Side-Chain Requirements of a Minibinder for an Archaeal Holliday Junction Resolvase

The site considered here, on an archaeal Holliday junction resolvase, poses a mixed chemical problem. It offers the hydrogen-bonding edge of a β-strand beside a patch of aliphatic and aromatic side chains, with lysines and arginines around the rim. A binder must cover the nonpolar surface without stranding the polar groups nearby.

Target sequence: MTPKRTSYQKGYIIELRAKDDLKKLGANLVIRSSRSRTPADLIAFFPDTKEIWLVQVKGYREAPRDLSKLKEKFKDLAQFKGQYTVKTKVFIKRKGRYTFIEV

Starting design, 63 residues: ESVYERIFRILNESGKSPSEIAEILKEMLKEEEGLEVEVPPSSDKVLMDLLREMVAFLKKLFQ

The two are predicted to dock like this:
Amino acid sequence: MTPKRTSYQKGYIIELRAKDDLKKLGANLVIRSSRSRTPADLIAFFPDTKEIWLVQVKGYREAPRDLSKLKEKFKDLAQFKGQYTVKTKVFIKRKGRYTFIEV
Amino acid sequence: ESVYERIFRILNESGKSPSEIAEILKEMLKEEEGLEVEVPPSSDKVLMDLLREMVAFLKKLFQ
């Protein structure tokens, strides 16, 4: 009998999937917080488009009110004034596929 | 001296290659901040631009 994965193990697997997809999209530097020190699960740097993506990973579904809370959560970081433009994304499953949605 | 002041000196004053700097920063950020940084191979210019932008962003994040 195969043991059931914990919610932590499920969340970690989805984060790895998000990291792989970010690299396929052109991210050349990806940061994962292992100690919950950052407000985003992943931070990715895109040198070709000069973008920083603040990514929140969601396992199943995201209610619309939760998306507006995520936007408020990242408000200060979205004002970062560097050479790269900050974008806020949610990695979420829709219609059987994982995708990044801007919030 | 903060982790980011040490990092700033490594970026600007060490004379090390961008790849050497990336490995040092990756190790320092994991040990000091619990951040796991993955850096795929890139040219030295692209890598330095990424590292400098990362440090600037993380400094803002943790100030």

All structures and changes in binding described here were computed, and none was checked by experiment. In the starting model, the binder's strand paired with the target's backbone at Val30 and Arg32, while its third helix lay across the target's Leu29, Ile31, Phe45 and Phe80. Each trial made an edit to the working design, the best obtained up to that point, and was compared with it.

(1) Leucine in place of Pro40, in the loop after the binder's strand, came out ahead in the prediction. Proline had only rested against the target's Asn28. Leucine kept that contact, reached Lys23 and formed a backbone hydrogen bond with Asn28. Nearby, the binder's Val39 met the target's Leu29, and its Ser42 hydrogen-bonded to Asn28. Proline has no amide hydrogen to donate, so replacing it probably allowed the strand pairing to extend. Leu40 entered the working design.

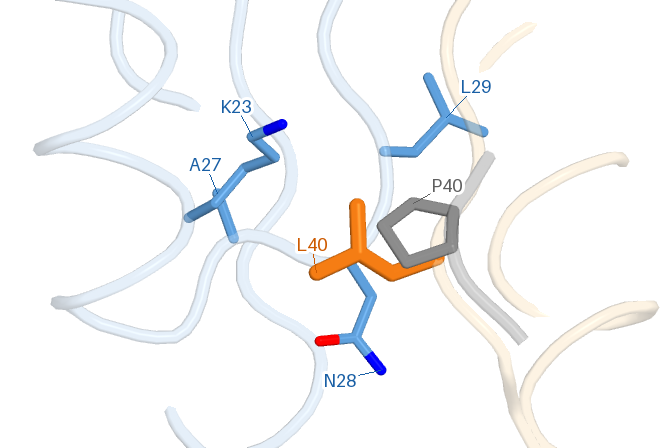
Leucine in place of Pro40 near the target's Lys23, Asn28 and Leu29, with the old side chain gray, the new one orange and target residues blue. Here and below, any dashes link polar atoms that lie close in one sampled model; a bond that most other predictions lack is treated as absent in the text.

(2) Aspartate in place of Asn12 left predicted binding about the same. Neither residue, in the binder's first helix, made a lasting contact with the target, so the added charge had no evident partner there. Asn12 was retained.

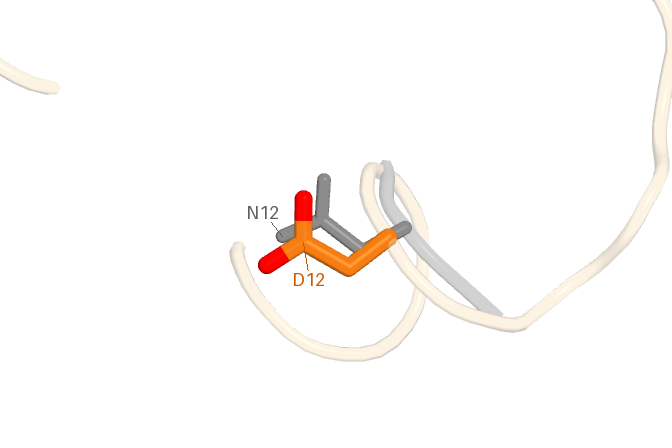
Aspartate in place of Asn12, with no target residue near enough to be drawn.

(3) With arginine in place of Glu53, in the third helix, the design was predicted to bind more weakly. Glutamate had lain against the target's Phe45, Phe80 and the loop from Gly82 to Tyr84, hydrogen-bonding to the backbone of Gln83 and Tyr84. Arginine touched only Phe45 and Lys50. The binder's Leu50, Ala56 and Leu61 also lost contact with Tyr84, Phe80 and Leu77, respectively. A carboxylate can accept hydrogen bonds from backbone amides whereas arginine's side chain cannot, which may explain why the helix lost its hold on this loop. Glu53 stayed.

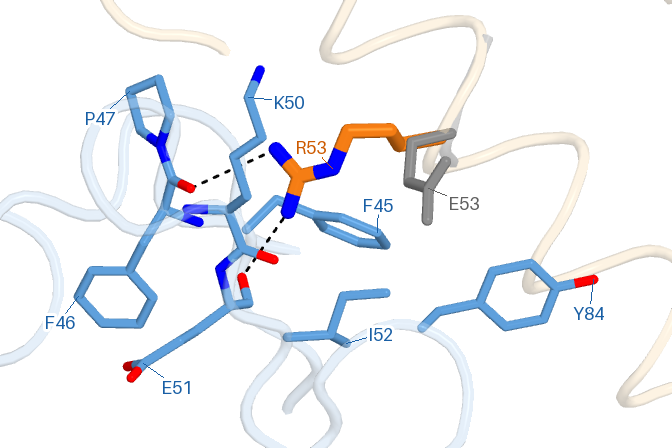
Arginine in place of Glu53, with the target's Phe45, Lys50 and Tyr84 among the residues shown.

(4) Valine in place of Glu36, in the binder's strand, came out level in the prediction. The salt bridge to the target's Arg32 disappeared, but the backbone hydrogen bond to that residue survived, and the binder's Glu38 settled against the target's Lys19. The main chain seemed to matter more here than the charge, although valine's preference for strands may have offset a loss. The edit was not adopted.

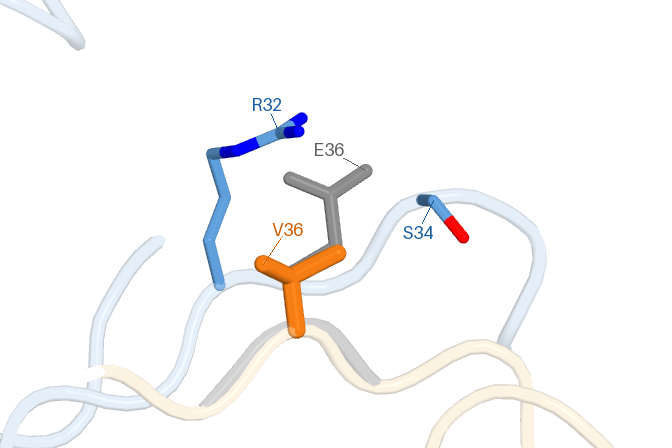
Valine in place of Glu36 beside the target's Arg32 and Ser34.

(5) Glutamate in place of Ile7, in the first helix, gave a design predicted to bind more tightly. Neither side chain had a persistent contact with the target, and the only change at the interface was that the binder's Leu58 no longer touched the target's Ile31. The contacts do not explain the gain. An effect on the binder's own fold or overall charge is possible, but remains conjecture. Glu7 was carried forward alongside Leu40.

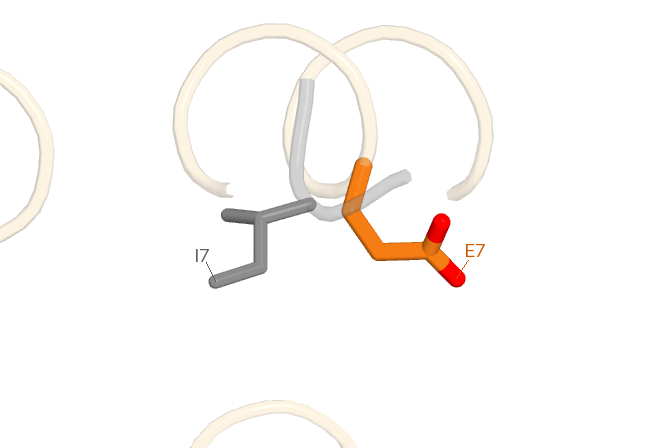
Glutamate in place of Ile7, with no target residue within drawing range.

(6) Valine in place of Leu61 made no appreciable difference to predicted binding. From the end of the third helix, the shorter side chain still reached the target's Thr38 and Leu77, and the binder's Lys60 now touched Leu77 too. A smaller nonpolar group apparently sufficed. The working design kept leucine.

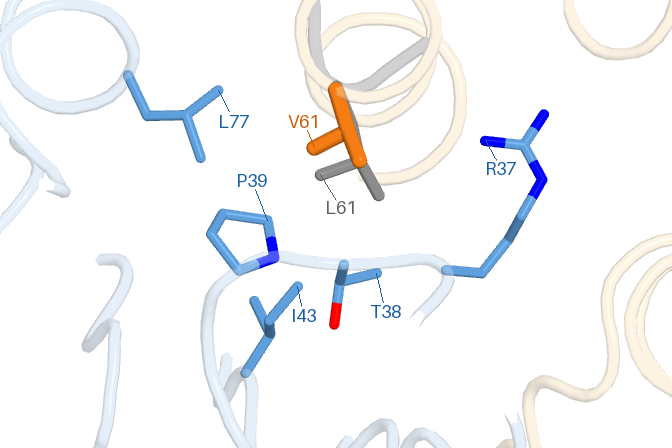
Valine in place of Leu61 near the target's Thr38, Ile43 and Leu77.

(7) For asparagine in place of Ala56, the prediction was essentially unchanged. Both residues leaned from the third helix onto the target's Phe80. The position seemed to have room for a larger, polar group, but the amide found no hydrogen-bonding partner on the target. Alanine remained.

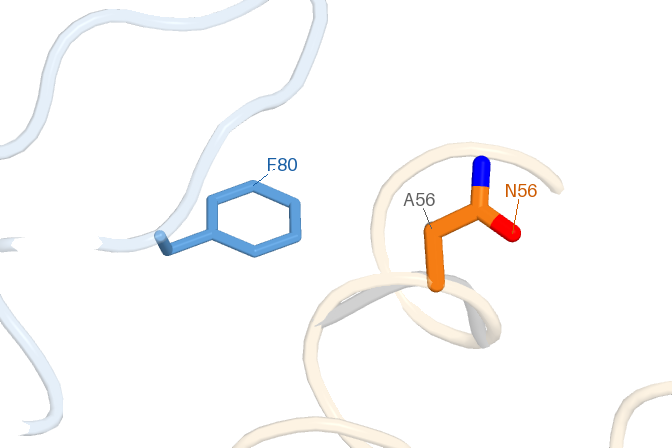
Asparagine in place of Ala56 next to the target's Phe80.

(8) Phenylalanine in place of Asp49, early in the third helix, came out far behind in the prediction. Aspartate had formed a salt bridge with the target's Lys50 and both touched and hydrogen-bonded to Tyr84. The ring, capable of neither polar bond, lay against Pro47 and Lys50 instead. The binder's Glu53 also lost its contacts with Phe80 and Gly82 and its hydrogen bond to the Gln83 backbone, while its Leu61 picked up Pro39 and Phe80. This suggested that the helix had shifted once a polar anchor was removed, and that the new nonpolar contacts were poor compensation. The edit was discarded.

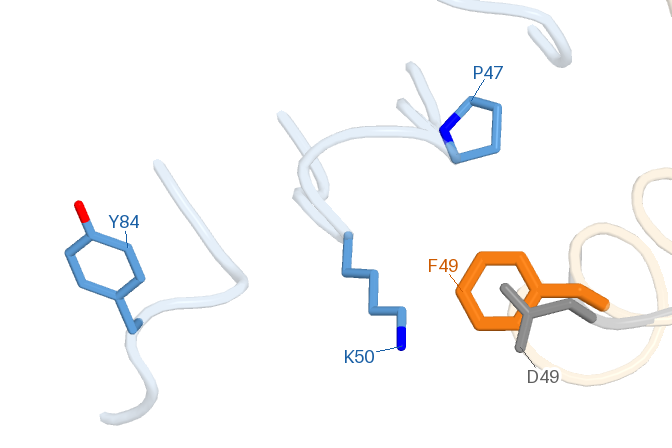
Phenylalanine in place of Asp49 among the target's Pro47, Lys50 and Tyr84.

(9) With valine in place of Ser42, the design came out neither ahead nor behind in the prediction. This loop residue traded its hydrogen bond to the target's Asn28 for a nonpolar contact with the same residue, and the binder's Lys60 gained a contact with Leu77. The hydroxyl therefore appeared dispensable, though serine was kept.

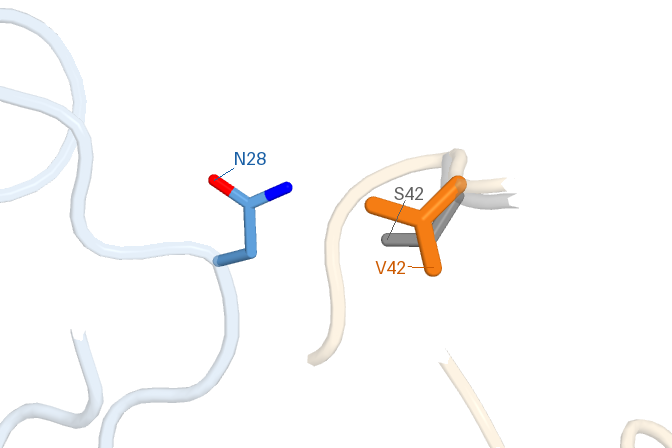
Valine in place of Ser42 beside the target's Asn28.

(10) Lysine in place of Glu32, in the binder's second helix, was predicted to bind about as tightly. Neither residue engaged the target steadily, which probably explains why even a reversal of charge was tolerated. The working design was unchanged.

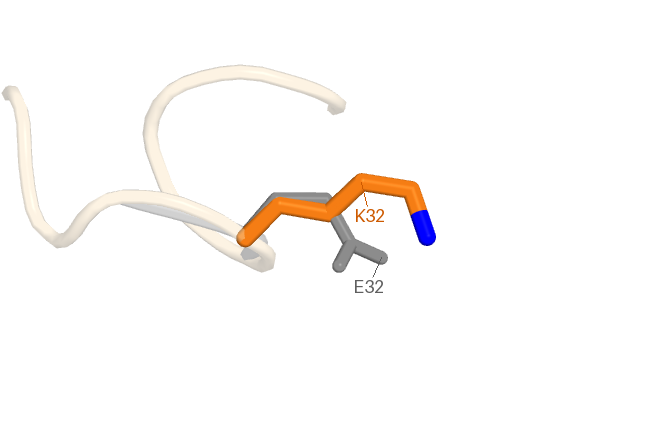
Lysine in place of Glu32, with no target residue close enough to appear.

(11) Tyrosine in place of Phe62 had little effect on predicted binding. Phenylalanine, at the tip of the third helix, had rested on the target's Arg37, whereas tyrosine merely grazed Thr38. The binder's Lys60 again reached Leu77. The ring's contact with Arg37 seemed to contribute little, and the edit was set aside.

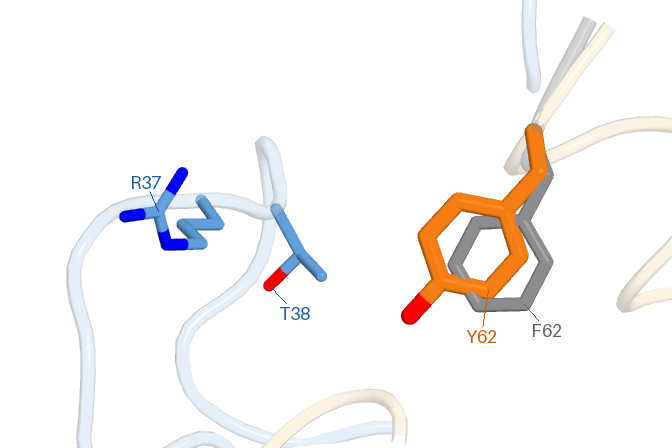
Tyrosine in place of Phe62 near the target's Arg37 and Thr38.

(12) Isoleucine in place of Leu50, in the third helix, finished even in the prediction. It preserved contacts with the target's Asn28, Leu29, Phe45 and Pro47 but missed Tyr84. Elsewhere, the binder's Ser42 lost its hydrogen bond to Asn28 and its Lys60 met Leu77. Either isomer seemed to cover the nonpolar patch adequately, and leucine stayed.

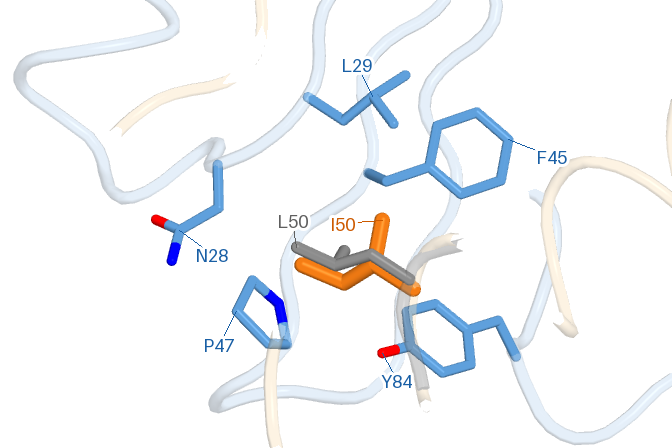
Isoleucine in place of Leu50 against the target's Leu29, Phe45 and Pro47.

(13) When isoleucine stood in place of Val39, predicted binding held steady. Both are β-branched residues suited to the binder's strand, and both touched the target's Leu29. The extra carbon reached nothing new, and valine was retained.

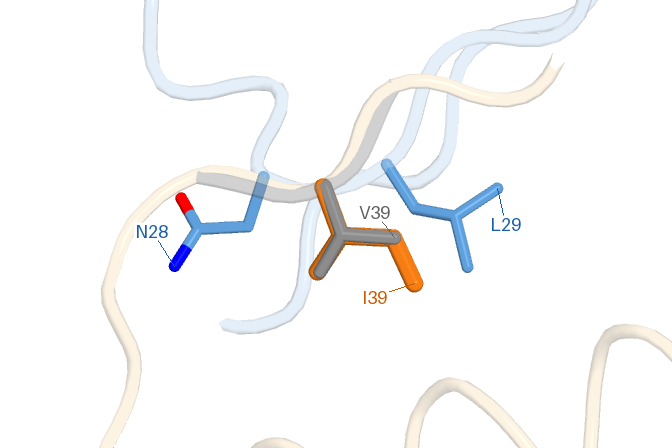
Isoleucine in place of Val39 by the target's Asn28 and Leu29.

(14) Glutamate in place of Phe57, in the third helix, was predicted to bind more weakly. The ring had sat in a hollow lined by the target's Ile43, Phe45, Ile52, Leu54, Leu77 and Phe80, of which glutamate touched only Phe45 and Ile52. The binder's Glu53 drew away from Phe80 and Gly82, and its Ala56 from Phe80, although its Leu61 gained Pro39 and Ile43. The likely cost lay in underfilling a hydrophobic pocket while placing a charge there. Phe57 remained.

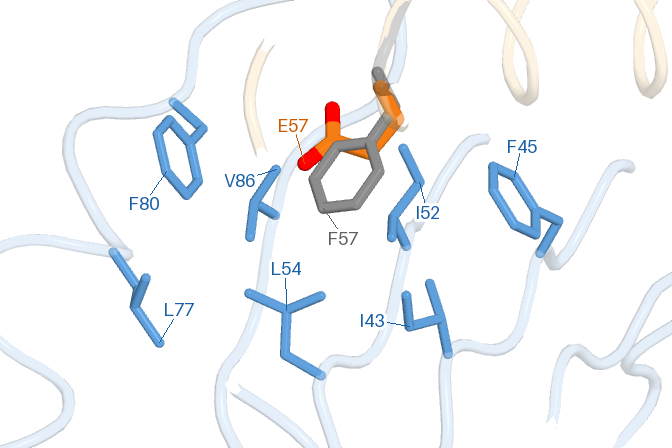
Glutamate in place of Phe57 among the target's Ile43, Phe45, Ile52, Leu54, Leu77 and Phe80.

(15) Methionine in place of Leu61 came out on a par in the prediction. The flexible chain kept the contacts with the target's Thr38 and Leu77 and extended to Ile43. Taken with the valine result, this suggested that the position accepted nonpolar side chains of varying length without rewarding extra reach. Leucine was kept.

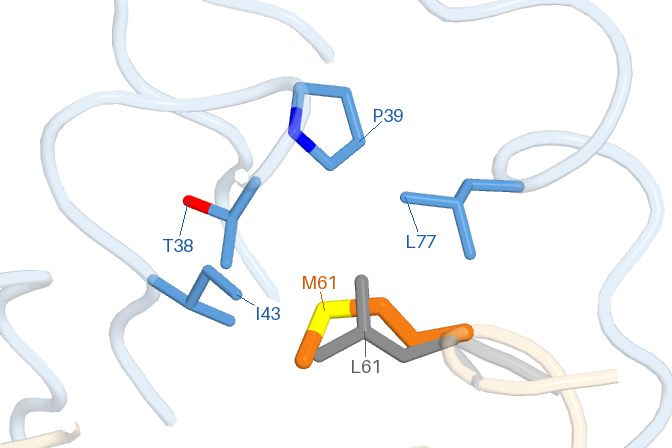
Methionine in place of Leu61 near the target's Thr38, Ile43 and Leu77.

(16) Glutamine in place of Glu38, in the binder's strand, scarcely altered predicted binding. Salt bridges to the target's Lys19 and Lys23 gave way to a hydrogen bond with Lys23, while the backbone pairing with Val30 persisted. As at position 36, the charge seemed expendable when the main-chain bond was preserved. The edit was not carried forward.

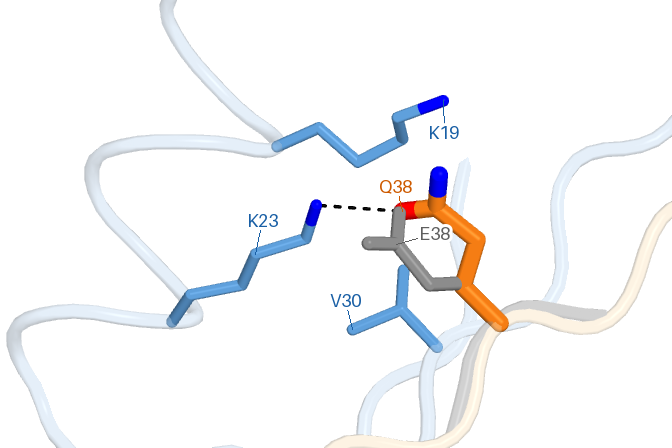
Glutamine in place of Glu38 with the target's Lys19, Lys23 and Val30.

The best design overall thus carried leucine in place of Pro40 and glutamate in place of Ile7. It came out far ahead of the starting design in the prediction, and its interface was modelled with confidence.

Final design: ESVYEREFRILNESGKSPSEIAEILKEMLKEEEGLEVEVLPSSDKVLMDLLREMVAFLKKLFQ

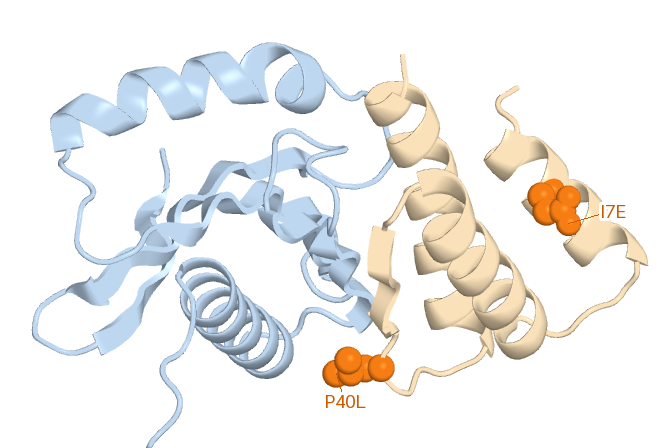
The whole final complex, with the target pale blue, the binder pale orange and the side chains that differ from the start as orange spheres.

For this target, the predictions favored a binder strand paired with the backbone at Arg32 and Val30 and onward to Asn28, with leucine rather than proline at binder position 40. On the third helix, they favored a large hydrophobic residue, here Phe57, in the pocket between the target's Phe45 and Leu77, and an aliphatic residue at binder position 50 over Leu29 and Phe45. They also favored carboxylates at binder positions 49 and 53, the first meeting the target's Lys50 and Tyr84, the second the backbone of Gln83 and Tyr84. Glutamate at binder position 7 was preferred for reasons the contacts left open. The strand's salt bridges could be given up at either position 36 or 38, and binder positions 42, 56, 61 and 62 allowed some latitude. What the predictions advised against was a charge in the hydrophobic pocket, an aromatic ring in place of Asp49, or a positive side chain in place of Glu53.